# Minibinder design review: a Cucurbitaceae SKP1-like protein

The target was an SKP1-like protein from Cucurbitaceae.

Target sequence: MRIVNLRSSENEIFKVSEEVAKQSVVVRIFLEEDDSNNDEITIPLPNISGRLLGMVIEWIVMHVEEKLAEEALHAWKTKFLEDLDLDLLFELIMAANYLEVTDLFHATCQCVADKISGKSPEEIRKIFNITNDFTPEEEAEIRRQNAWVFEPSGSGSGSTSGSK

Starting binder: MSEEEEEEIREEIYEYIVLVRQFVRKLRKIISGGGDVDDEEDEREIMVLLIAIVYILKMIIELVVELRRRRRQ

Structure prediction before any mutation:
């Protein structure tokens, strides 16, 4: 079993087992294409900071090498993501996407969803720094394009039980 | 449900649709304003906006389903 050195954009080295490294599809492909027969390999990751790479590795290690019960693992994952500010959360999403660590990518996207869930449009605009800069003409066109929203419910096809 | 409650849901759906359009407008400004989209900061902002759009659309869908469910009751 090989030792895999993941090298960050700042040239910081993270030593991981091959099993941990393979959880990144990007790294797995690199390992599968390597024919050097070395028992230690270094993979440069020039687009990932050491901070983010460390976080990704911690996530993977907790799943792969720690034998936690399902509930304990869920609690750890929730706590791992809970206190991330939005900027760091988005950087982690990008890192998970770049390395193709699918479960981390989905978990971080769900965290974004949780931060906007139940929020008003105005609250969401504030979170994401979105301005309401539509002209009245643009707003009128949007309303025309979406007139179906305001159609009375009585004309809709409501029952599907009879068709199956 | 009351007619006022149904109207509130419809207005909420519309407001989220407008919100999606505002996100799309910001996305277009980033793409056209930079000329090329190869800046790491621009890529991050684009990914963020796309993720948000997806979840706002999900909220719209949930409201539409709720409106149709209440109508059937």
């Amino acid at each position: 079993m090989r030792i895999v050195n993941l090298r960050s954009s700042e040239n910081e080295i993270f030593k991981v087992s091959e099993e941990v490294a393979k959880q990144s599809v990007v790294v797995r492909i690199f390992l599968e294409e390597d024919d050097s027969n070395n028992d230690e390999i270094t993979i440069p990751l020039p687009n990932i900071s050491g901070r983010l790479l460390g976080m990704v590795i911690e996530w993977i290690v907790m799943h792969v090498e720690e034998k936690l019960a399902e509930e304990a693992l869920h609690a750890w994952k929730t706590k791992f993501l809970e206190d991330l500010d939005l900027d760091l959360l988005f950087e982690l999403i990008m890192a998970a996407n770049y390395l193709e660590v699918t479960d981390l990518f989905h978990a971080t996207c769900q965290c974004v969803a949780d931060k906007i869930s139940g929020k008003s449009p105005e609250e969401i605009r504030k979170i994401f720094n979105i301005t309401n800069d539509f002209t009245p003409e643009e707003e009128a066109e949007i309303r025309r394009q979406n007139a179906w929203v305001f159609e009375p419910s009585g004309s809709g096809s409501g029952s599907t039980s009879g068709s199956k | 449900m009351s007619e006022e409650e149904e109207e509130e849901i419809r207005e909420e759906i519309y407001e989220y649709i407008v919100l999606v359009r505002q996100f799309v407008r910001k996305l277009r400004k980033i793409i056209s304003g930079g000329g090329d989209v190869d800046d790491e900061e621009d890529e991050r902002e684009i990914m963020v906006l796309l993720i948000a759009i997806v979840y706002i659309l999900k909220m719209i869908i949930e409201l539409v389903v709720e409106l149709r469910r209440r109508r059937r009751q």

All structures were computed rather than measured, so every effect on binding described here is a prediction.

## Helix 1 and the target's Pro121–Phe150 stretch

The first mutant, F23Y, added a hydroxyl to a ring on binder helix 1 that sat against the target's Ile124, Phe128 and Ile130. Computed binding went down sharply from the starting design. The binder could no longer be placed reliably, so no new contacts could be read. A plausible cause was burial of a polar group in a hydrophobic patch with little room for it.

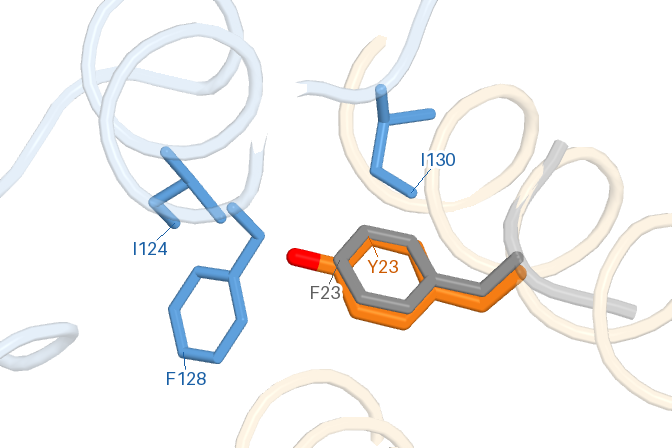
F23Y beside target Ile124, Phe128 and Ile130, with the old side chain gray, the new one orange and target residues blue. The close-ups each come from a single predicted structure, whose polar contacts are dashed; the text goes by what most predictions agree on, which may be fewer bonds.

L19Y+R21L changed a leucine that touched target Pro121, Ile124 and Arg125, and an arginine that lay along target Phe134 and Ile142 while hydrogen bonding to Gln145. The result was a large predicted loss. Tyr19 reached target Glu122 with a hydrogen bond but left Ile124, and Leu21 kept only the nonpolar contacts. The binder's hydrogen bonds to target Lys119 and Arg125 also disappeared. The bulky tyrosine may have shifted the helix, though neither mutation was tested alone.

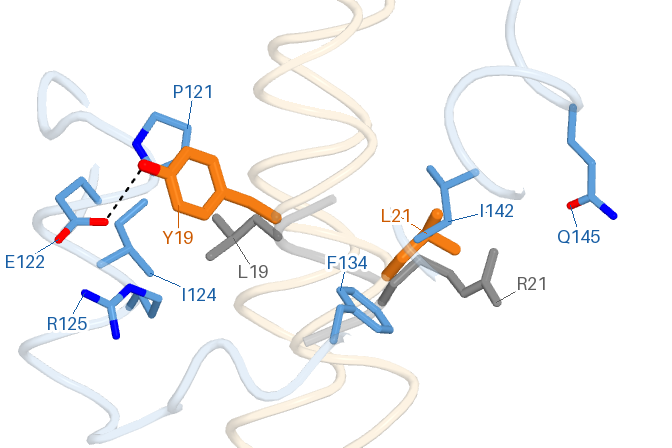
L19Y+R21L with target Pro121, Glu122, Ile124, Arg125, Phe134, Ile142 and Gln145.

In E6L+V18G, the original glutamate had no lasting contact with the target, while the valine rested on target Phe134. This mutant was expected to be a much weaker binder, and its position on the target was uncertain. Glycine offers no side chain and tends to destabilize helices, making V18G the likelier cause, although E6L could have contributed.

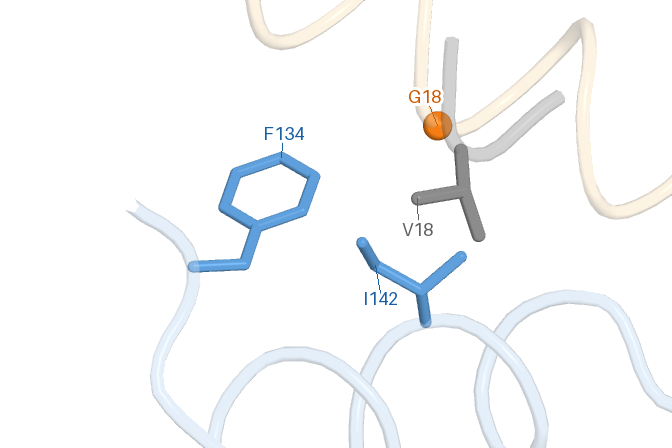
V18G near target Phe134 and Ile142.

Y14S removed an aromatic ring that lay against target Ile142, Arg143 and Phe150. Computed binding was essentially unchanged, and the starting design remained the running best. Ser14 retained only the Arg143 contact, and binder Arg10 lost its hydrogen bonds to the target backbone. However, binder Glu11 formed a salt bridge with target Arg143, and binder Ile13 reached target Phe150, which may have compensated.

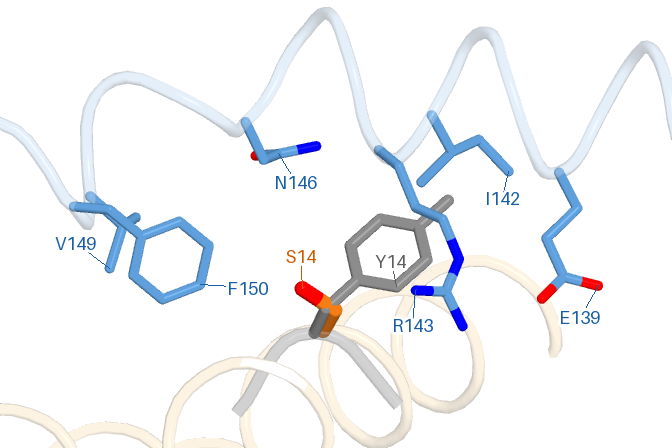
Y14S among target Glu139, Ile142, Arg143 and Phe150.

## The target's Lys119 loop and Met94 surface

Y16R+M47N altered both binder helices. Tyr16 had hydrogen bonded to the backbone of target Lys119 and leaned on Pro121, while Met47, on helix 2, had touched target Ile93 and Met94. The pair was predicted to impair binding severely. Arg16 only grazed target Lys119, and Asn47 kept target Met94 but lost Ile93. Both sites probably suffered from exchanging a broad nonpolar surface for a more polar side chain, in unknown proportions.

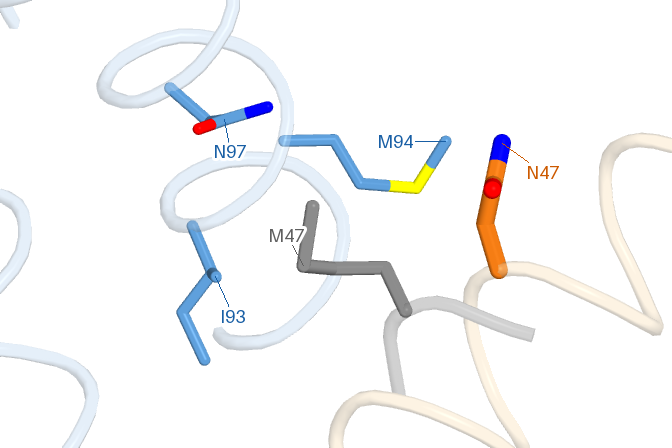
M47N beside target Ile93, Met94 and Asn97.

Y16S+E43I replaced the same tyrosine along with a helix 2 glutamate that just brushed target Met94. This combination was computed to be unfavorable. Ile43 made fuller contact with target Met94, but Ser16 lost the backbone hydrogen bond and scarcely reached target Pro121. Together with the preceding mutant, this suggested that tyrosine's reach and ring mattered here, although each case included a second mutation.

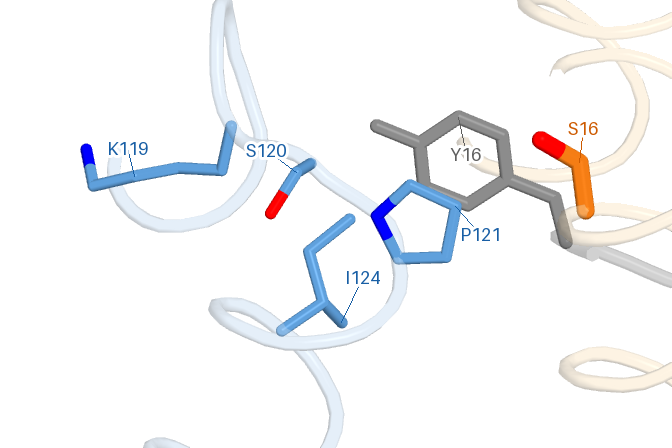
Y16S with target Lys119, Ser120, Pro121 and Ile124.

## The target's Phe128 patch and adjoining loop

L19F+R25K changed the leucine beside target Pro121, Ile124 and Arg125, plus an arginine that formed salt bridges with target Asp133 and Glu138. That arginine also bonded to the Asp133 backbone and touched Phe134. Computed binding fell steeply, and no dependable bound arrangement emerged. Lysine cannot reproduce arginine's spread of hydrogen bonds, and phenylalanine may have fitted the leucine site poorly; either could have been responsible.

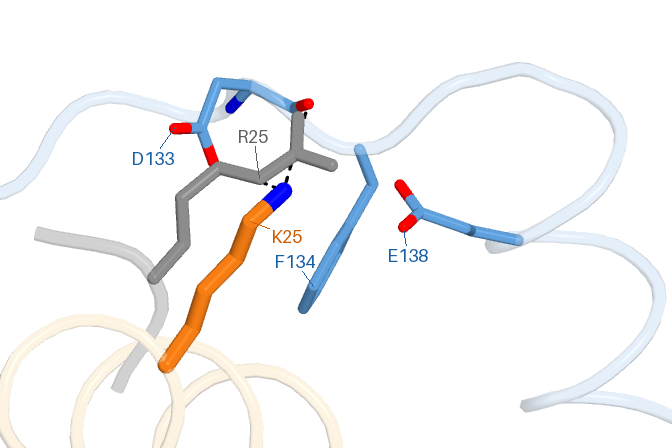
R25K facing target Asp133, Phe134 and Glu138.

A52K put a long, charged side chain where a helix 2 alanine met target Phe128. A large predicted loss followed, with the binder's placement left unresolved. The methyl group probably occupied a tight hydrophobic space that could neither fit lysine nor satisfy its charge.

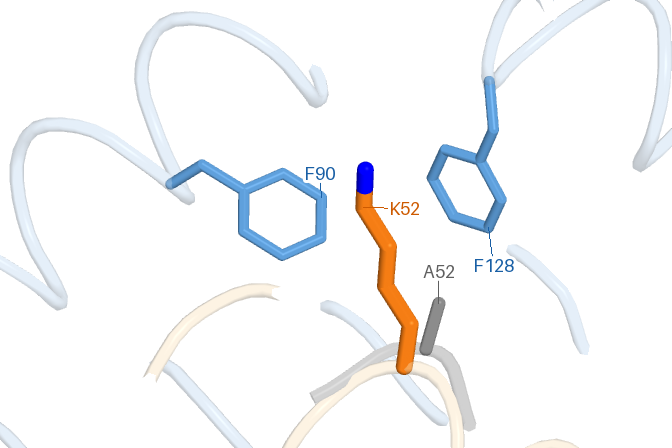
A52K next to target Phe90 and Phe128.

F23L exchanged the ring against target Ile124, Phe128 and Ile130 for a smaller hydrophobic group. The mutant was expected to be a weaker binder. Leu23 held on to target Phe128 and Ile130 but lost Ile124, and neighboring contacts rearranged. The penalty was milder than with tyrosine, suggesting that this patch tolerated incomplete filling better than an added hydroxyl.

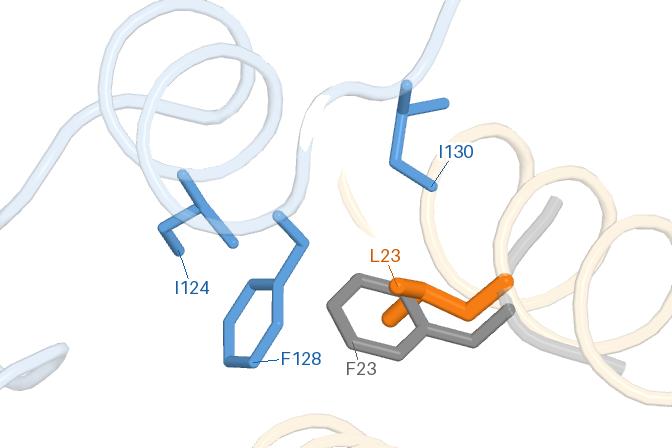
F23L against target Ile124, Phe128 and Ile130.

Q22N shortened a helix 1 side chain that hydrogen bonded to target Arg125 and Asn132 and lay against Asn132 and Phe134. Computed binding went up, and this mutant became the running best. Asn22 kept the same partners. Elsewhere, binder Glu11 gained a salt bridge with target Arg143 and binder Tyr14 bonded to the backbone of target Glu139, while binder Met59 left target Ile116. The shorter amide may have let helix 1 settle more favorably while preserving its polar bonds.

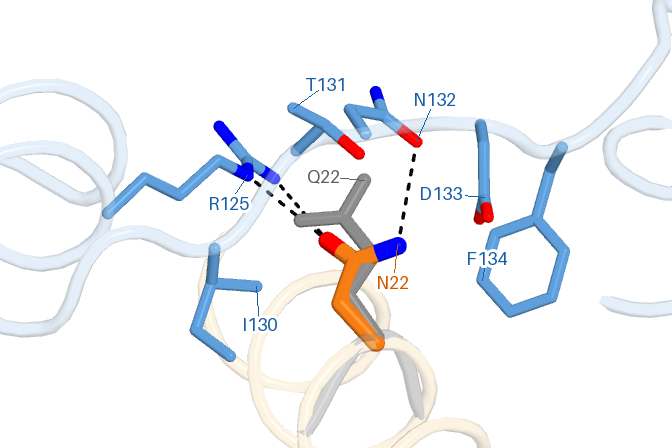
Q22N with target Arg125, Ile130, Asn132 and Phe134.

## Helix 1 beside target Ile142 and Pro121

With Q22N carried forward, Y14F+R21E changed two more helix 1 residues. Tyr14 had touched target Ile142, Arg143 and Phe150 and bonded to the Glu139 backbone; Arg21 had touched target Phe134 and Ile142 and bonded to Gln145. The pair gave a predicted gain and became the running best. Phe14 and Glu21 preserved the packing but gave up those hydrogen bonds, so the contacts did not explain the improvement. The bonds appeared dispensable, but neither mutation could be credited separately.

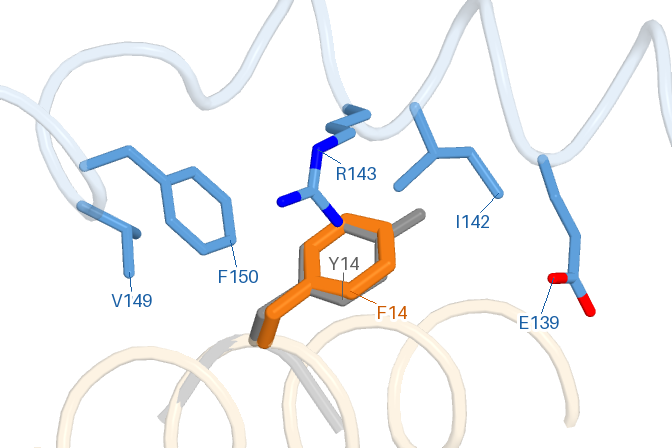
Y14F among target Glu139, Ile142, Arg143 and Phe150.

E15H replaced a glutamate on the fringe of target Pro121 and Arg125. It made no appreciable difference to predicted binding and was not kept. His15 skimmed the same residues, consistent with a peripheral position that contributed little with either side chain.

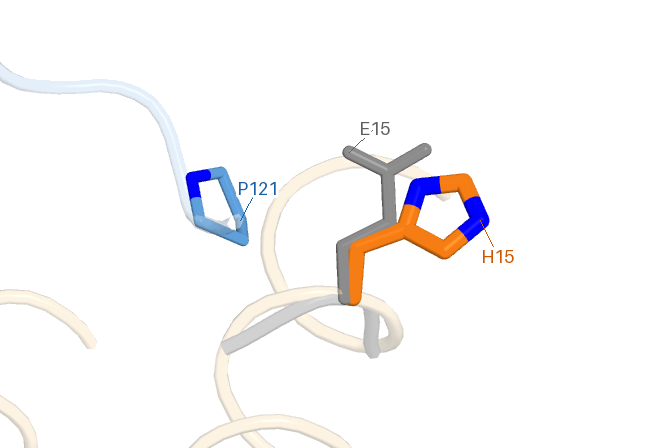
E15H near target Pro121.

## Helix 2 and the shared hydrophobic core

R44M+R71A removed two helix 2 arginines, the first touching target Met94 and the second hydrogen bonding to target Ser153. Computed binding stayed about level, leaving the running best in place. Met44 spread across target Phe90, Glu91 and Met94, while Ala71 hardly reached target Ser153, which bonded to binder Arg10 instead. The effects may have cancelled, or both may have been small.

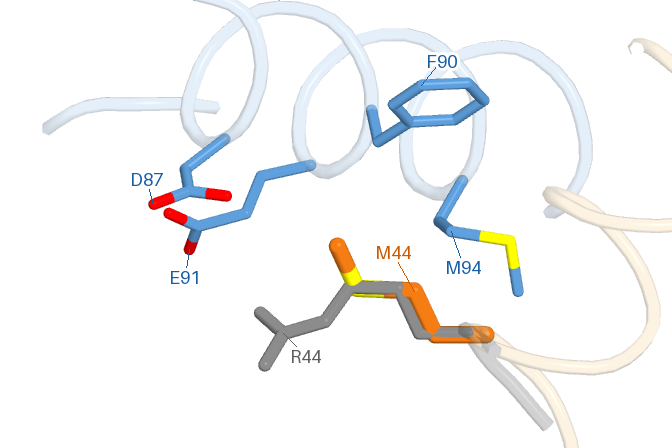
R44M beside target Asp87, Phe90, Glu91 and Met94.

R44N+M59V shortened the arginine on target Met94 and a methionine that, in the running best, touched target Ile124. These mutations were predicted to impair binding. Asn44 made only glancing contact with target Glu91 and Met94, as did Val59 with target Ile116. Both replacements seemed too short to span the interface, though their separate costs were unknown.

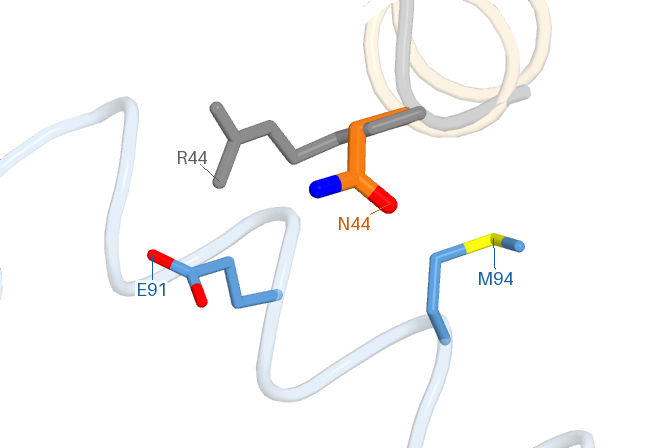
R44N near target Glu91 and Met94.

L19F+F23M changed the helix 1 side of the core, where Leu19 met target Pro121, Ile124 and Arg125, and Phe23 met target Ile124, Phe128 and Ile130. The outcome was a predicted loss. Phe19 traded target Pro121 for Ile130, Met23 retained only Ile130, and binder Tyr16 lost its bond to target Lys119. A ring at position 19 apparently could not make up for the one removed at position 23.

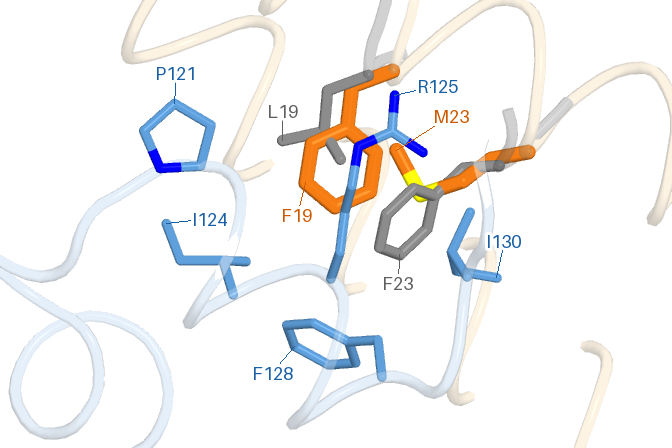
L19F+F23M with target Pro121, Ile124, Arg125, Phe128 and Ile130.

E45R+Y55A reversed the charge of a helix 2 residue with no persistent target contact and trimmed a tyrosine that touched target Cys109 and Ala113. The combination was computed to be favorable and became the running best. Ala55 sat against target Ala113 and Ile116, binder Met59 gained target Ser117, and Arg45 still had no regular partner on the target. The small alanine may have let helix 2 sit more snugly, but an electrostatic or helix-stabilizing effect of Arg45 could not be excluded.

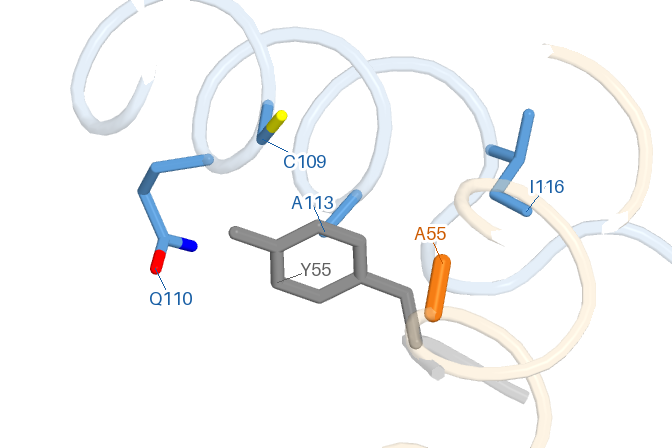
Y55A facing target Cys109, Gln110, Ala113 and Ile116.

## The interface as a whole

The best design overall carried Y14F+R21E+Q22N+E45R+Y55A. It was expected to be a much stronger binder than the starting design, and its interface was modeled with confidence.

Final binder: MSEEEEEEIREEIFEYIVLVENFVRKLRKIISGGGDVDDEEDERRIMVLLIAIVAILKMIIELVVELRRRRRQ

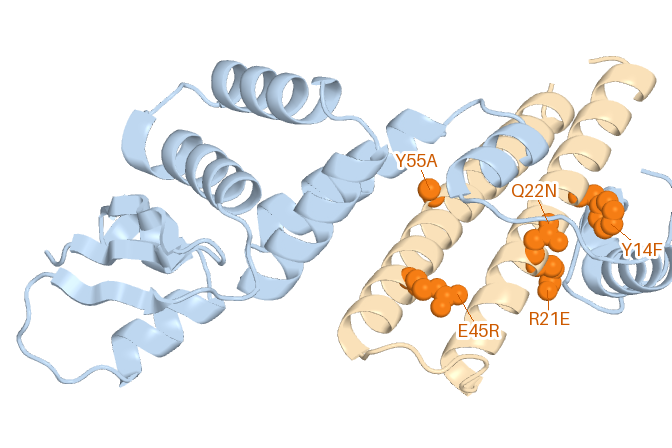
The final complex, with the target pale blue, the binder pale orange and side chains that differ from the start shown as orange spheres.

The predictions favored a closely fitted hydrophobic core around target Ile124, Phe128 and Ile130. Binder position 23 did best as phenylalanine, and position 52 preferred alanine to lysine. Leucine at 19, alanine at 55 and methionine at 59 were also favored, though only on evidence from paired mutations. Binder Met47, Val48 and Ile51 extended the nonpolar face toward target Phe90, Ile93 and Met94, while binder Ile13, Ile17 and Val64 covered target Trp148 and Val149. Of these six, only Met47 was varied.

Around that core, the models favored well-placed polar groups on the binder: Asn22 between target Arg125 and Asn132, Tyr16 reaching the target Lys119 backbone, and Arg25 pairing with target Asp133 and Glu138. Of these, only the asparagine's benefit was isolated. Binder positions 14 and 15 tolerated change, and position 44 appeared to accept either long side chain tried.

The changes to avoid, by these predictions, were a hydroxyl or charge in the core, aromatic rings at 19, glycine at 18, and shortened side chains at 16, 47 or 59, with all but the core hydroxyl and charge inferred from double mutants. Overall, predicted binding seemed to reward a close fit more than additional hydrogen bonds or bulk.